# Redesigning an antibody against an ArsR/SmtB regulator

The target was a metalloregulator ArsR/SmtB family transcription factor from Actinomycetota.

Target sequence: MANVGPYAIGGVTEQTQRIFAALSDPTRRAIFNHLTESGSATPTELADLYPISRQAVSKHLSLLGDAGLVTRTAQGRESIYTANPSGLDQVAVWMDQVDTAWTNRLQKLKRTVENT

Starting antibody Fv, numbered sequentially along its heavy (H:) and light (L:) chains: VH: EVQLVESGGGLVQPGGSLRLSCAASGFTLNFRRAHWVRQAPGKGLEWVASIISSYNKMYYADSVKGRFTISADTSKNTAYLQMNSLRAEDTAVYYCARDGYDEGIDAMAYWGQGTLVTVSS VL: DIQMTQSPSSLSASVGDRVTITCRASQSIDEFLAWYQQKPGKAPKLLIYSASILPSGVPSRFSGSRSGTDFTLTISSLQPEDFATYYCQQDDNRPFTFGQGTKVEIK

Predicted structure:
């Protein structure tokens, strides 16, 4: 849980920035979405699904792992990857902060209009 | 126990068509990942096509793209290779192959004995 | 496309010899390489996958190794049933390409 006042000018934590960077690539985002939908996959299964090399899949999974978005579990010779259920928690916190700020600005505007 | 049997080969004129079949027995699975590999007489092995049934993805070598179509019927546990616009250079023994994902093997662990396709005037 | 250069193209050996076959990839393929054995008139048989792993039922005299883009198949003590043609194949990226083969013959 990110309850520290990590607001910087620009409004994101370092962890939140890593998540945005990891999901900026369309192929890497598609892999992440697939894992959330299907539950799990191996690198070989993902290479079957997408027209990229098995090496490229491994690099994408490593970058998602570095951002805390996937977890790896060994199963025999090959790894199984799953979407980390708490991996987007810091983005969710940031989104809530933005939504609250927007709600407060709308309330201030409403009060100004009503008190004239 | 596990067995792949190809059929449908034969002699055909250039420009003709053939449909190869690969029937699987000894396991209760669709062709999750199946391949066609060919071998011209006295030559080496050449990958032709792959199908990944669970994702409905089909991949082809450039030499056959647009002329060959790989498919599978999971209810019949059979893969197919439809070969159109055949050329003399398509003459080969055609093998079907399947990976050993039941055993965690991501290589072509199971092979049929092949079916000969001869394209000649 | 990834080219697989296999050497030698043929060799002669006696039963009991140690035999080494080399396969070089034109680019990095990590460990995504398989070795196949093919006897005349027969389908290929998988010997090694992931560069060095033996499937169940393959004799332990077969081994595979990797150094960068160079891959080696070794038969530690050649047996009469090992006279065959051997192929490497990369399965990192499509098209999945094979080496040209190495024929191992009786000396």
């Amino acid at each position: 849980m990110a309850n520290v006042g990590p607001y910087a000018i620009g409004g994101v934590t370092e962890q939140t920035q890593r998540i945005f960077a990891a999901l900026s690539d369309p192929t890497r985002r598609a892999i992440f979405n697939h894992l959330t939908e299907s539950g799990s996959a191996t690198p070989t299964e993902l290479a079957d699904l997408y027209p990229i090399s098995r090496q490229a899949v491994s690099k994408h999974l490593s970058l998602l792992g570095d951002a805390g978005l996937v977890t790896r579990t060994a199963q025999g010779r090959e790894s199984i990857y799953t979407a980390n259920p708490s991996g987007l928690d810091q983005v969710a916190v940031w989104m809530d902060q933005v939504d609250t700020a927007w709600t407060n600005r709308l309330q201030k505007l409403k009060r100004t209009v009503e008190n004239t | 126990e596990v067995q792949l049997v190809e059929s449908g080969g034969g002699l055909v004129q250039p420009g003709g068509s053939l449909r190869l079949s690969c029937a699987a027995s000894g396991f209760t699975l669709n062709f999750r990942r199946a391949h066609w590999v060919r071998q011209a007489p006295g030559k080496g092995l050449e990958w032709v096509a792959s199908i990944i049934s669970s994702y409905n993805k089909m991949y082809y070598a450039d030499s056959v793209k647009g002329r060959f179509t790989i498919s599978a019927d999971t209810s019949k546990n059979t893969a197919y290779l439809q070969m159109n616009s055949l050329r003399a250079e398509d003459t080969a023994v055609y093998y079907c192959a399947r990976d050993g994902y039941d055993e965690g093997i991501d290589a072509m662990a199971y092979w049929g004995q092949g079916t000969l396709v001869t394209v000649s005037s | 496309d990834i080219q697989m250069t296999q050497s030698p193209s043929s060799l002669s050996a006696s039963v009991g010899d140690r035999v080494t076959i080399t396969c070089r990839a034109s680019q990095s393929i990590d460990e995504f390489l398989a070795w196949y054995q093919q006897k005349p008139g027969k389908a290929p048989k998988l010997l090694i996958y992931s560069a060095s792993i033996l499937p169940s039922g393959v004799p332990s005299r077969f081994s595979g190794s990797r150094s960068g883009t160079d891959f080696t198949l070794t038969i530690s003590s050649l047996q009469p049933e090992d006279f065959a043609t051997y192929y490497c194949q990369q399965d990192d990226n499509r098209p999945f390409t094979f080496g040209q083969g190495t024929k191992v013959e009786i000396k």

All structures and binding effects described here were predicted by computer, and none was measured in an experiment.

## Step 1: L:D30N and L:D91R

L:Asp30 rested against target Gln55, while L:Asp91 held target Arg54 through a salt bridge and a backbone hydrogen bond. Changing them to asparagine and arginine was predicted to weaken binding. No reliable pose emerged, but repulsion between the two arginines is a plausible cause.

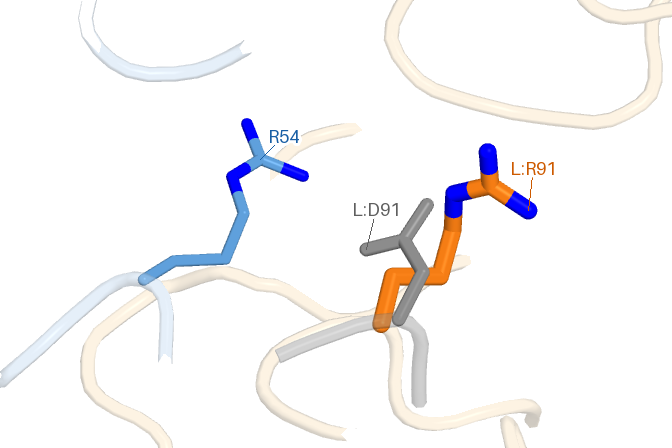
L:D91R beside target Arg54, with the old side chain in gray, the new one in orange and the target in blue. Here and below, any dashes link polar atoms that lie close in one sampled model; the text follows the consensus of the predictions, so the two can differ.

## Step 2: L:N93T

L:Asn93, in CDR-L3, lay against target Ser53. With threonine there, predicted binding was essentially unchanged, and the starting design remained the template. Threonine only grazed Ser53, suggesting that asparagine's contact had contributed little.

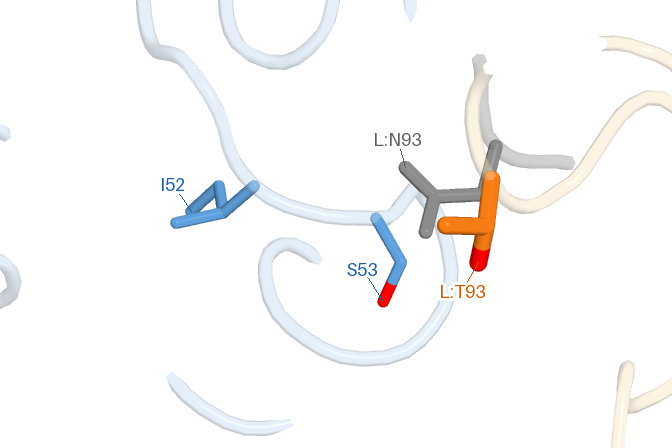
L:N93T near target Ile52 and Ser53.

## Step 3: H:D106S and L:N93I

H:Asp106, in CDR-H3, formed a salt bridge with target Arg54 but also sat near the like-charged Glu78, and L:Asn93 touched target Ser53. The double substitution was inferior by the score. It could not be placed with confidence, though losing the salt bridge may have outweighed any relief from repulsion.

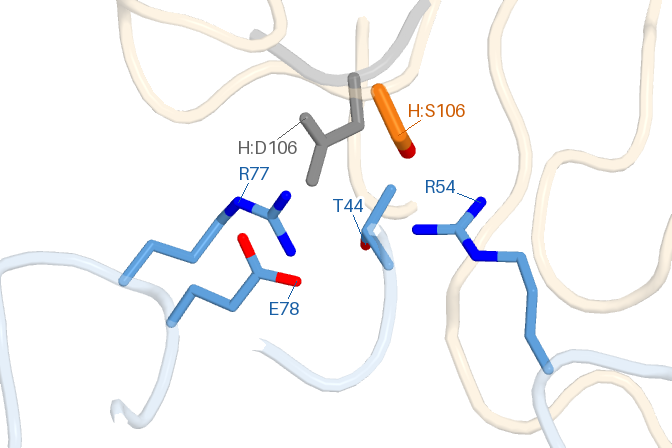
H:D106S overlaid on the template's pose, with target Thr44, Arg54, Arg77 and Glu78.

## Step 4: L:D30Y and L:D91N

The aspartates facing target Gln55 and Arg54 became tyrosine and asparagine, respectively. This variant was predicted to bind more weakly. Its contacts were uncertain. Asparagine keeps roughly the shape of L:Asp91 without its charge, which hints that the charge mattered, although the bulky tyrosine could also have been responsible.

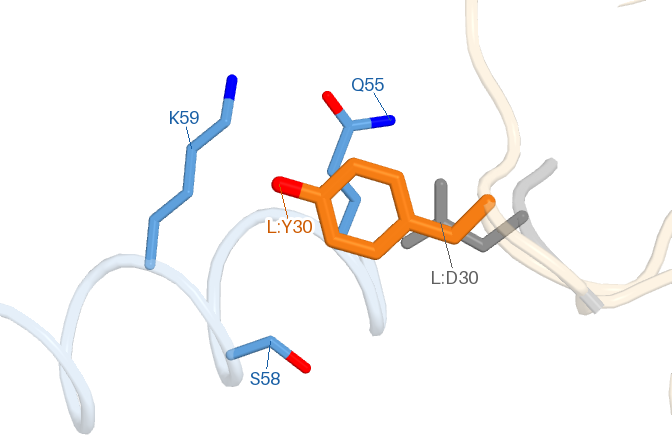
L:D30Y with target Gln55, Ser58 and Lys59.

## Step 5: L:F32W and L:D91L

L:Phe32, in CDR-L1, lay across target Arg54 and Gln55, next to the L:Asp91 salt bridge. Enlarging the ring and replacing the acid with leucine was predicted to weaken binding. There was no dependable structure to inspect, but every variant lacking L:Asp91 had now fallen behind, consistent with Arg54 needing an acidic partner there.

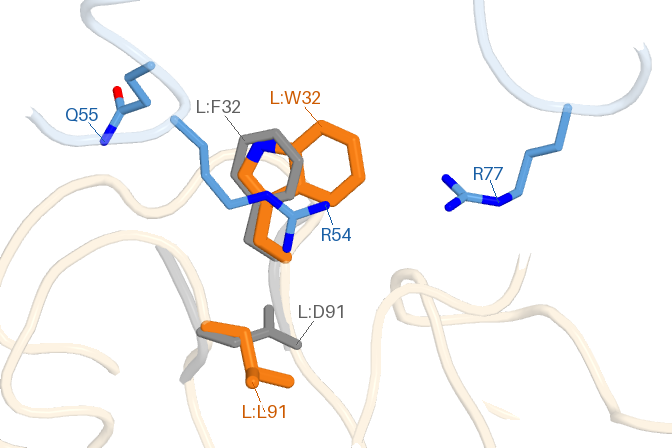
L:F32W and L:D91L laid onto the template's pose, with target Arg54, Gln55 and Arg77.

## Step 6: H:S54K

H:Ser54, in CDR-H2, had no lasting contact with the target. Lysine in its place was predicted to strengthen binding, and this design became the template. The new side chain only brushed target Glu45, so the gain may have come from longer-range attraction to the acidic patch of Glu45 and Asp48.

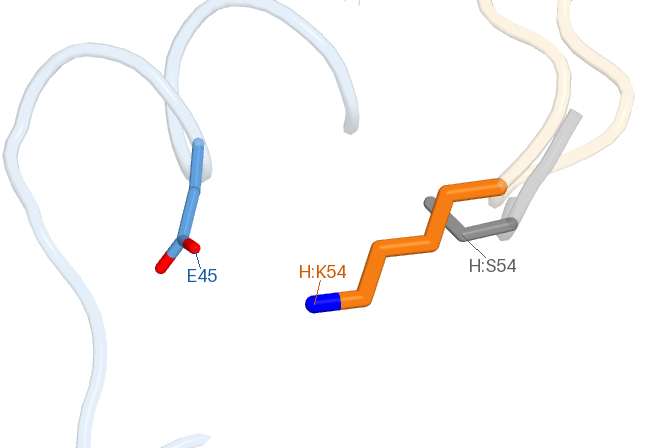
H:S54K near target Glu45.

## Step 7: H:I52S and L:N93I

H:Ile52, in CDR-H2, pressed against target Asp48, and L:Asn93 against target Ser53. The variant with serine and isoleucine was predicted to bind more tightly, so both were carried forward.

Each new residue kept the same partner. Nearby, H:Lys54 settled against target Glu45 and hydrogen-bonded to the Ser40 backbone, while H:Arg32 traded a salt bridge with target Asp48 for one with Glu78. A small polar residue probably suits a carboxylate better than isoleucine does, but neither substitution was tested alone.

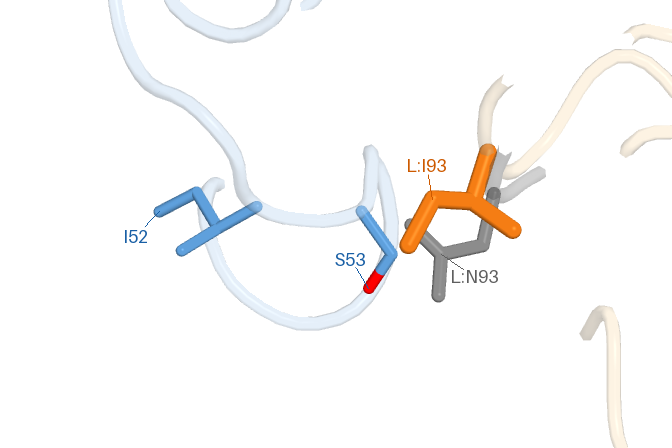
L:N93I beside target Ile52 and Ser53.

## Step 8: H:Y59R

H:Tyr59, in CDR-H2, leaned on target Asp48 and hydrogen-bonded to its backbone. Arginine was about level by the score and was not adopted. It kept the hydrogen bond and gave up the packing, suggesting that the bond was the more useful contact.

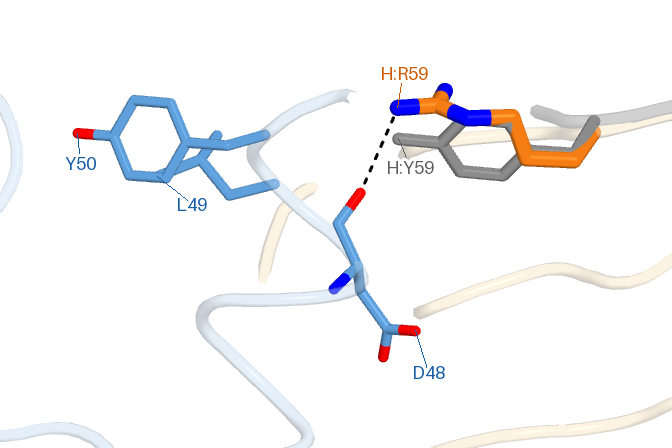
H:Y59R with target Asp48, Leu49 and Tyr50.

## Step 9: L:F32T and L:D92E

L:Phe32 covered target Arg54 and Gln55, while L:Asp92 hydrogen-bonded to both of their backbones and to the Gln55 side chain. With threonine and glutamate, the antibody was predicted to bind far more weakly. No trustworthy pose was found. Removing the ring may have cost packing, and glutamate's extra carbon may have misaligned the hydrogen bonds.

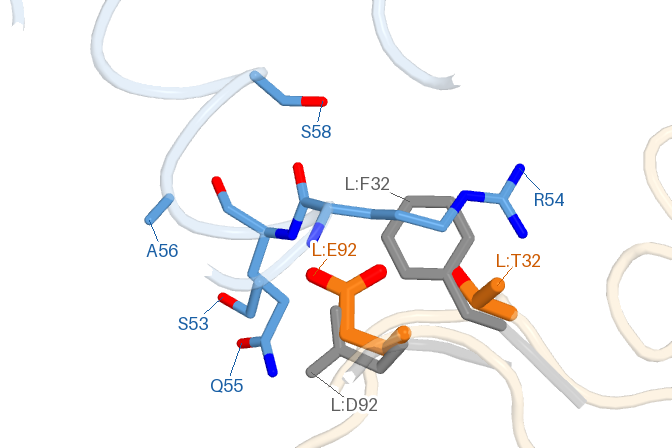
L:D92E and L:F32T superimposed on the template's pose, around target Ser53, Arg54 and Gln55.

## Step 10: H:Y55N and H:D106K

H:Tyr55 nestled among target His34, Glu45 and Leu49, with a hydrogen bond to His34. H:Asp106 paired with target Arg54 and hydrogen-bonded to Thr44. Substituting both was predicted to weaken binding greatly. The new arrangement was unresolved, but asparagine offers much less surface than tyrosine, and lysine would be expected to repel Arg54.

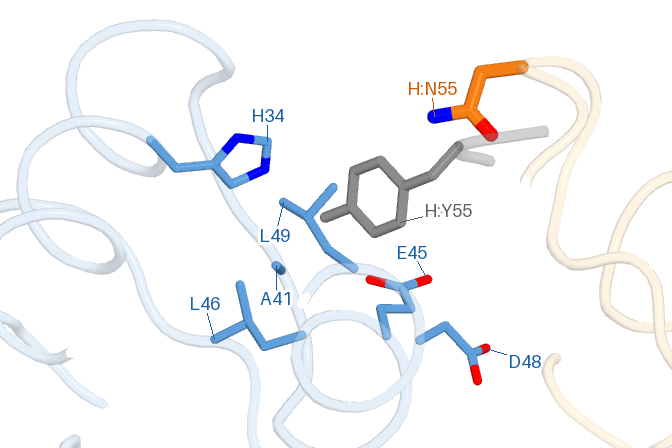
H:Y55N overlaid on the template's pose, with target His34, Glu45 and Leu49 among the residues drawn.

## Step 11: H:Y59W

Tryptophan replaced H:Tyr59, which both touched target Asp48 and bonded to its backbone. By the score, the result was inferior to the template. The larger ring preserved the packing but lost the hydrogen bond. This was the reverse of arginine in step 8, and further evidence that the bond counted for more.

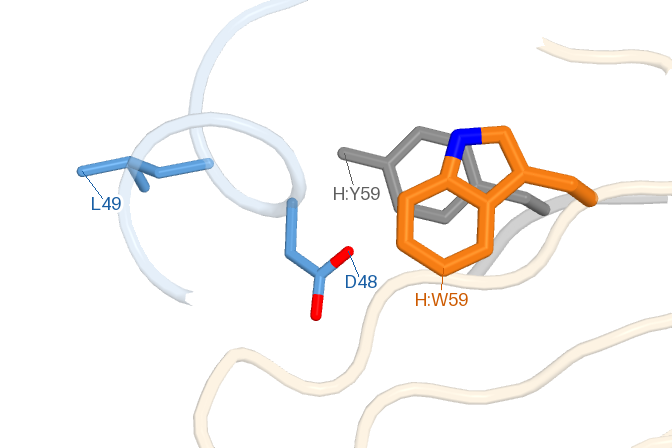
H:Y59W beside target Asp48 and Leu49.

## Step 12: L:E31K and L:Y49F

L:Glu31, in CDR-L1, made no consistent target contact, and the framework residue L:Tyr49 just reached target Arg77. Together, lysine and phenylalanine were superior by the score and joined the template.

L:Phe49 now sat against Arg77, which also gained a hydrogen bond from the H:Glu103 backbone, and H:Ser52 formed one with target Asp48. Dropping the hydroxyl may have let Arg77 fit more closely. L:Lys31 still had no regular partner, so contacts did not explain any part it played.

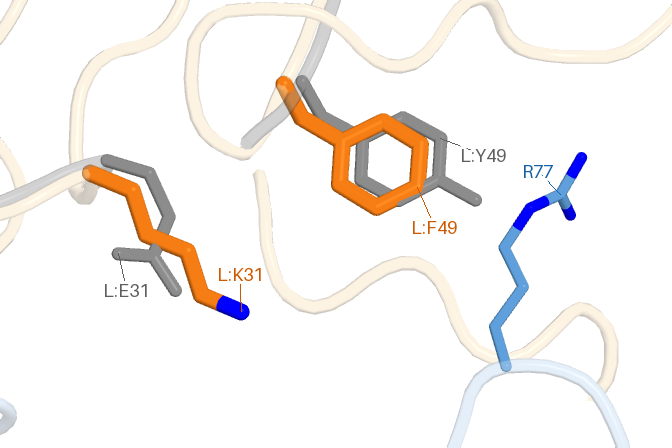
L:Y49F and L:E31K with target Arg77.

## Step 13: H:Y59N and L:F32E

H:Tyr59 bonded to the backbone of target Asp48, and L:Phe32 spanned target Arg54 and Gln55. Exchanging them for asparagine and glutamate was predicted to weaken binding.

H:Asn59 scarcely reached Asp48. L:Glu32 left Gln55 and formed a salt bridge with Arg54, but H:Asp106 lost its own, suggesting that the acids competed. H:Ser52 also lost its bond to Asp48 and H:Lys57 its contact with target Leu49, although L:Arg94 gained a hydrogen bond to the backbone of target Tyr50.

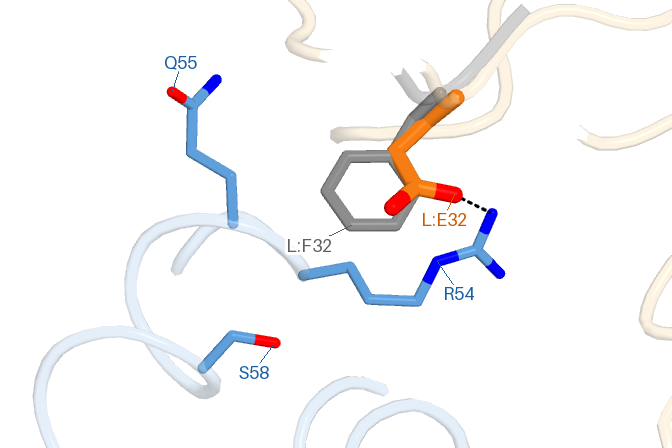
L:F32E with target Arg54, Gln55 and Ser58.

## Step 14: H:S52I and L:I93S

H:Ser52, hydrogen-bonded to target Asp48, reverted to isoleucine, while L:Ile93, against target Ser53, became serine. The pair was far inferior by the score.

Both residues still touched their partners, but isoleucine lacked the hydroxyl for bonding to Asp48. H:Lys54 also lost its packing with target Glu45, and H:Tyr55 its bond to target His34. These losses point to a poorer fit for CDR-H2, without ruling out an effect of L:Ser93.

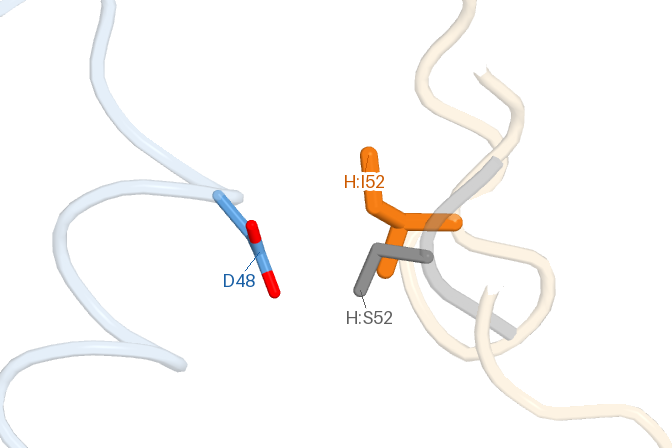
H:S52I beside target Asp48.

## What this target wants from a binder

The best design came from step 12 and carried H:I52S, H:S54K, L:E31K, L:Y49F and L:N93I. It was predicted to bind far more tightly than the start, with moderate confidence in the modelled interface.

Final sequence: VH: EVQLVESGGGLVQPGGSLRLSCAASGFTLNFRRAHWVRQAPGKGLEWVASISSKYNKMYYADSVKGRFTISADTSKNTAYLQMNSLRAEDTAVYYCARDGYDEGIDAMAYWGQGTLVTVSS VL: DIQMTQSPSSLSASVGDRVTITCRASQSIDKFLAWYQQKPGKAPKLLIFSASILPSGVPSRFSGSRSGTDFTLTISSLQPEDFATYYCQQDDIRPFTFGQGTKVEIK

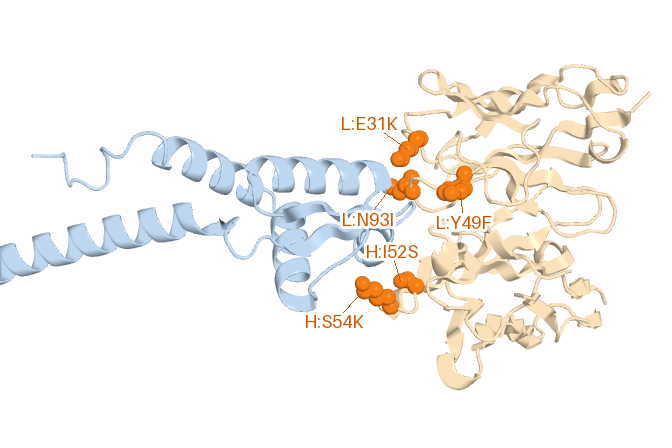
The final complex, with the target in pale blue, the antibody in pale orange and the substituted side chains as orange spheres.

Around target Glu45 and Asp48, the predictions favored positive and polar side chains: H:Arg32, H:Arg33, H:Lys54 and L:Arg94 for salt bridges, probably a small hydroxyl at H:52, and a donor at H:59 that reaches the Asp48 backbone. H:Tyr55 supplied an aromatic surface for target His34 and Leu49.

Around target Arg54 and Gln55, they favored keeping the short acids L:Asp91, L:Asp92 and H:Asp106, along with the ring of L:Phe32. Nonpolar L:Phe49 and L:Ile93 appeared to suit target Arg77 and Ser53. These positions were mostly changed in pairs, so their individual roles remain inferences.

The predictions argued against removing or reversing the charges that meet Arg54, crowding it with another acid, or shrinking the aromatics at L:32 and H:55.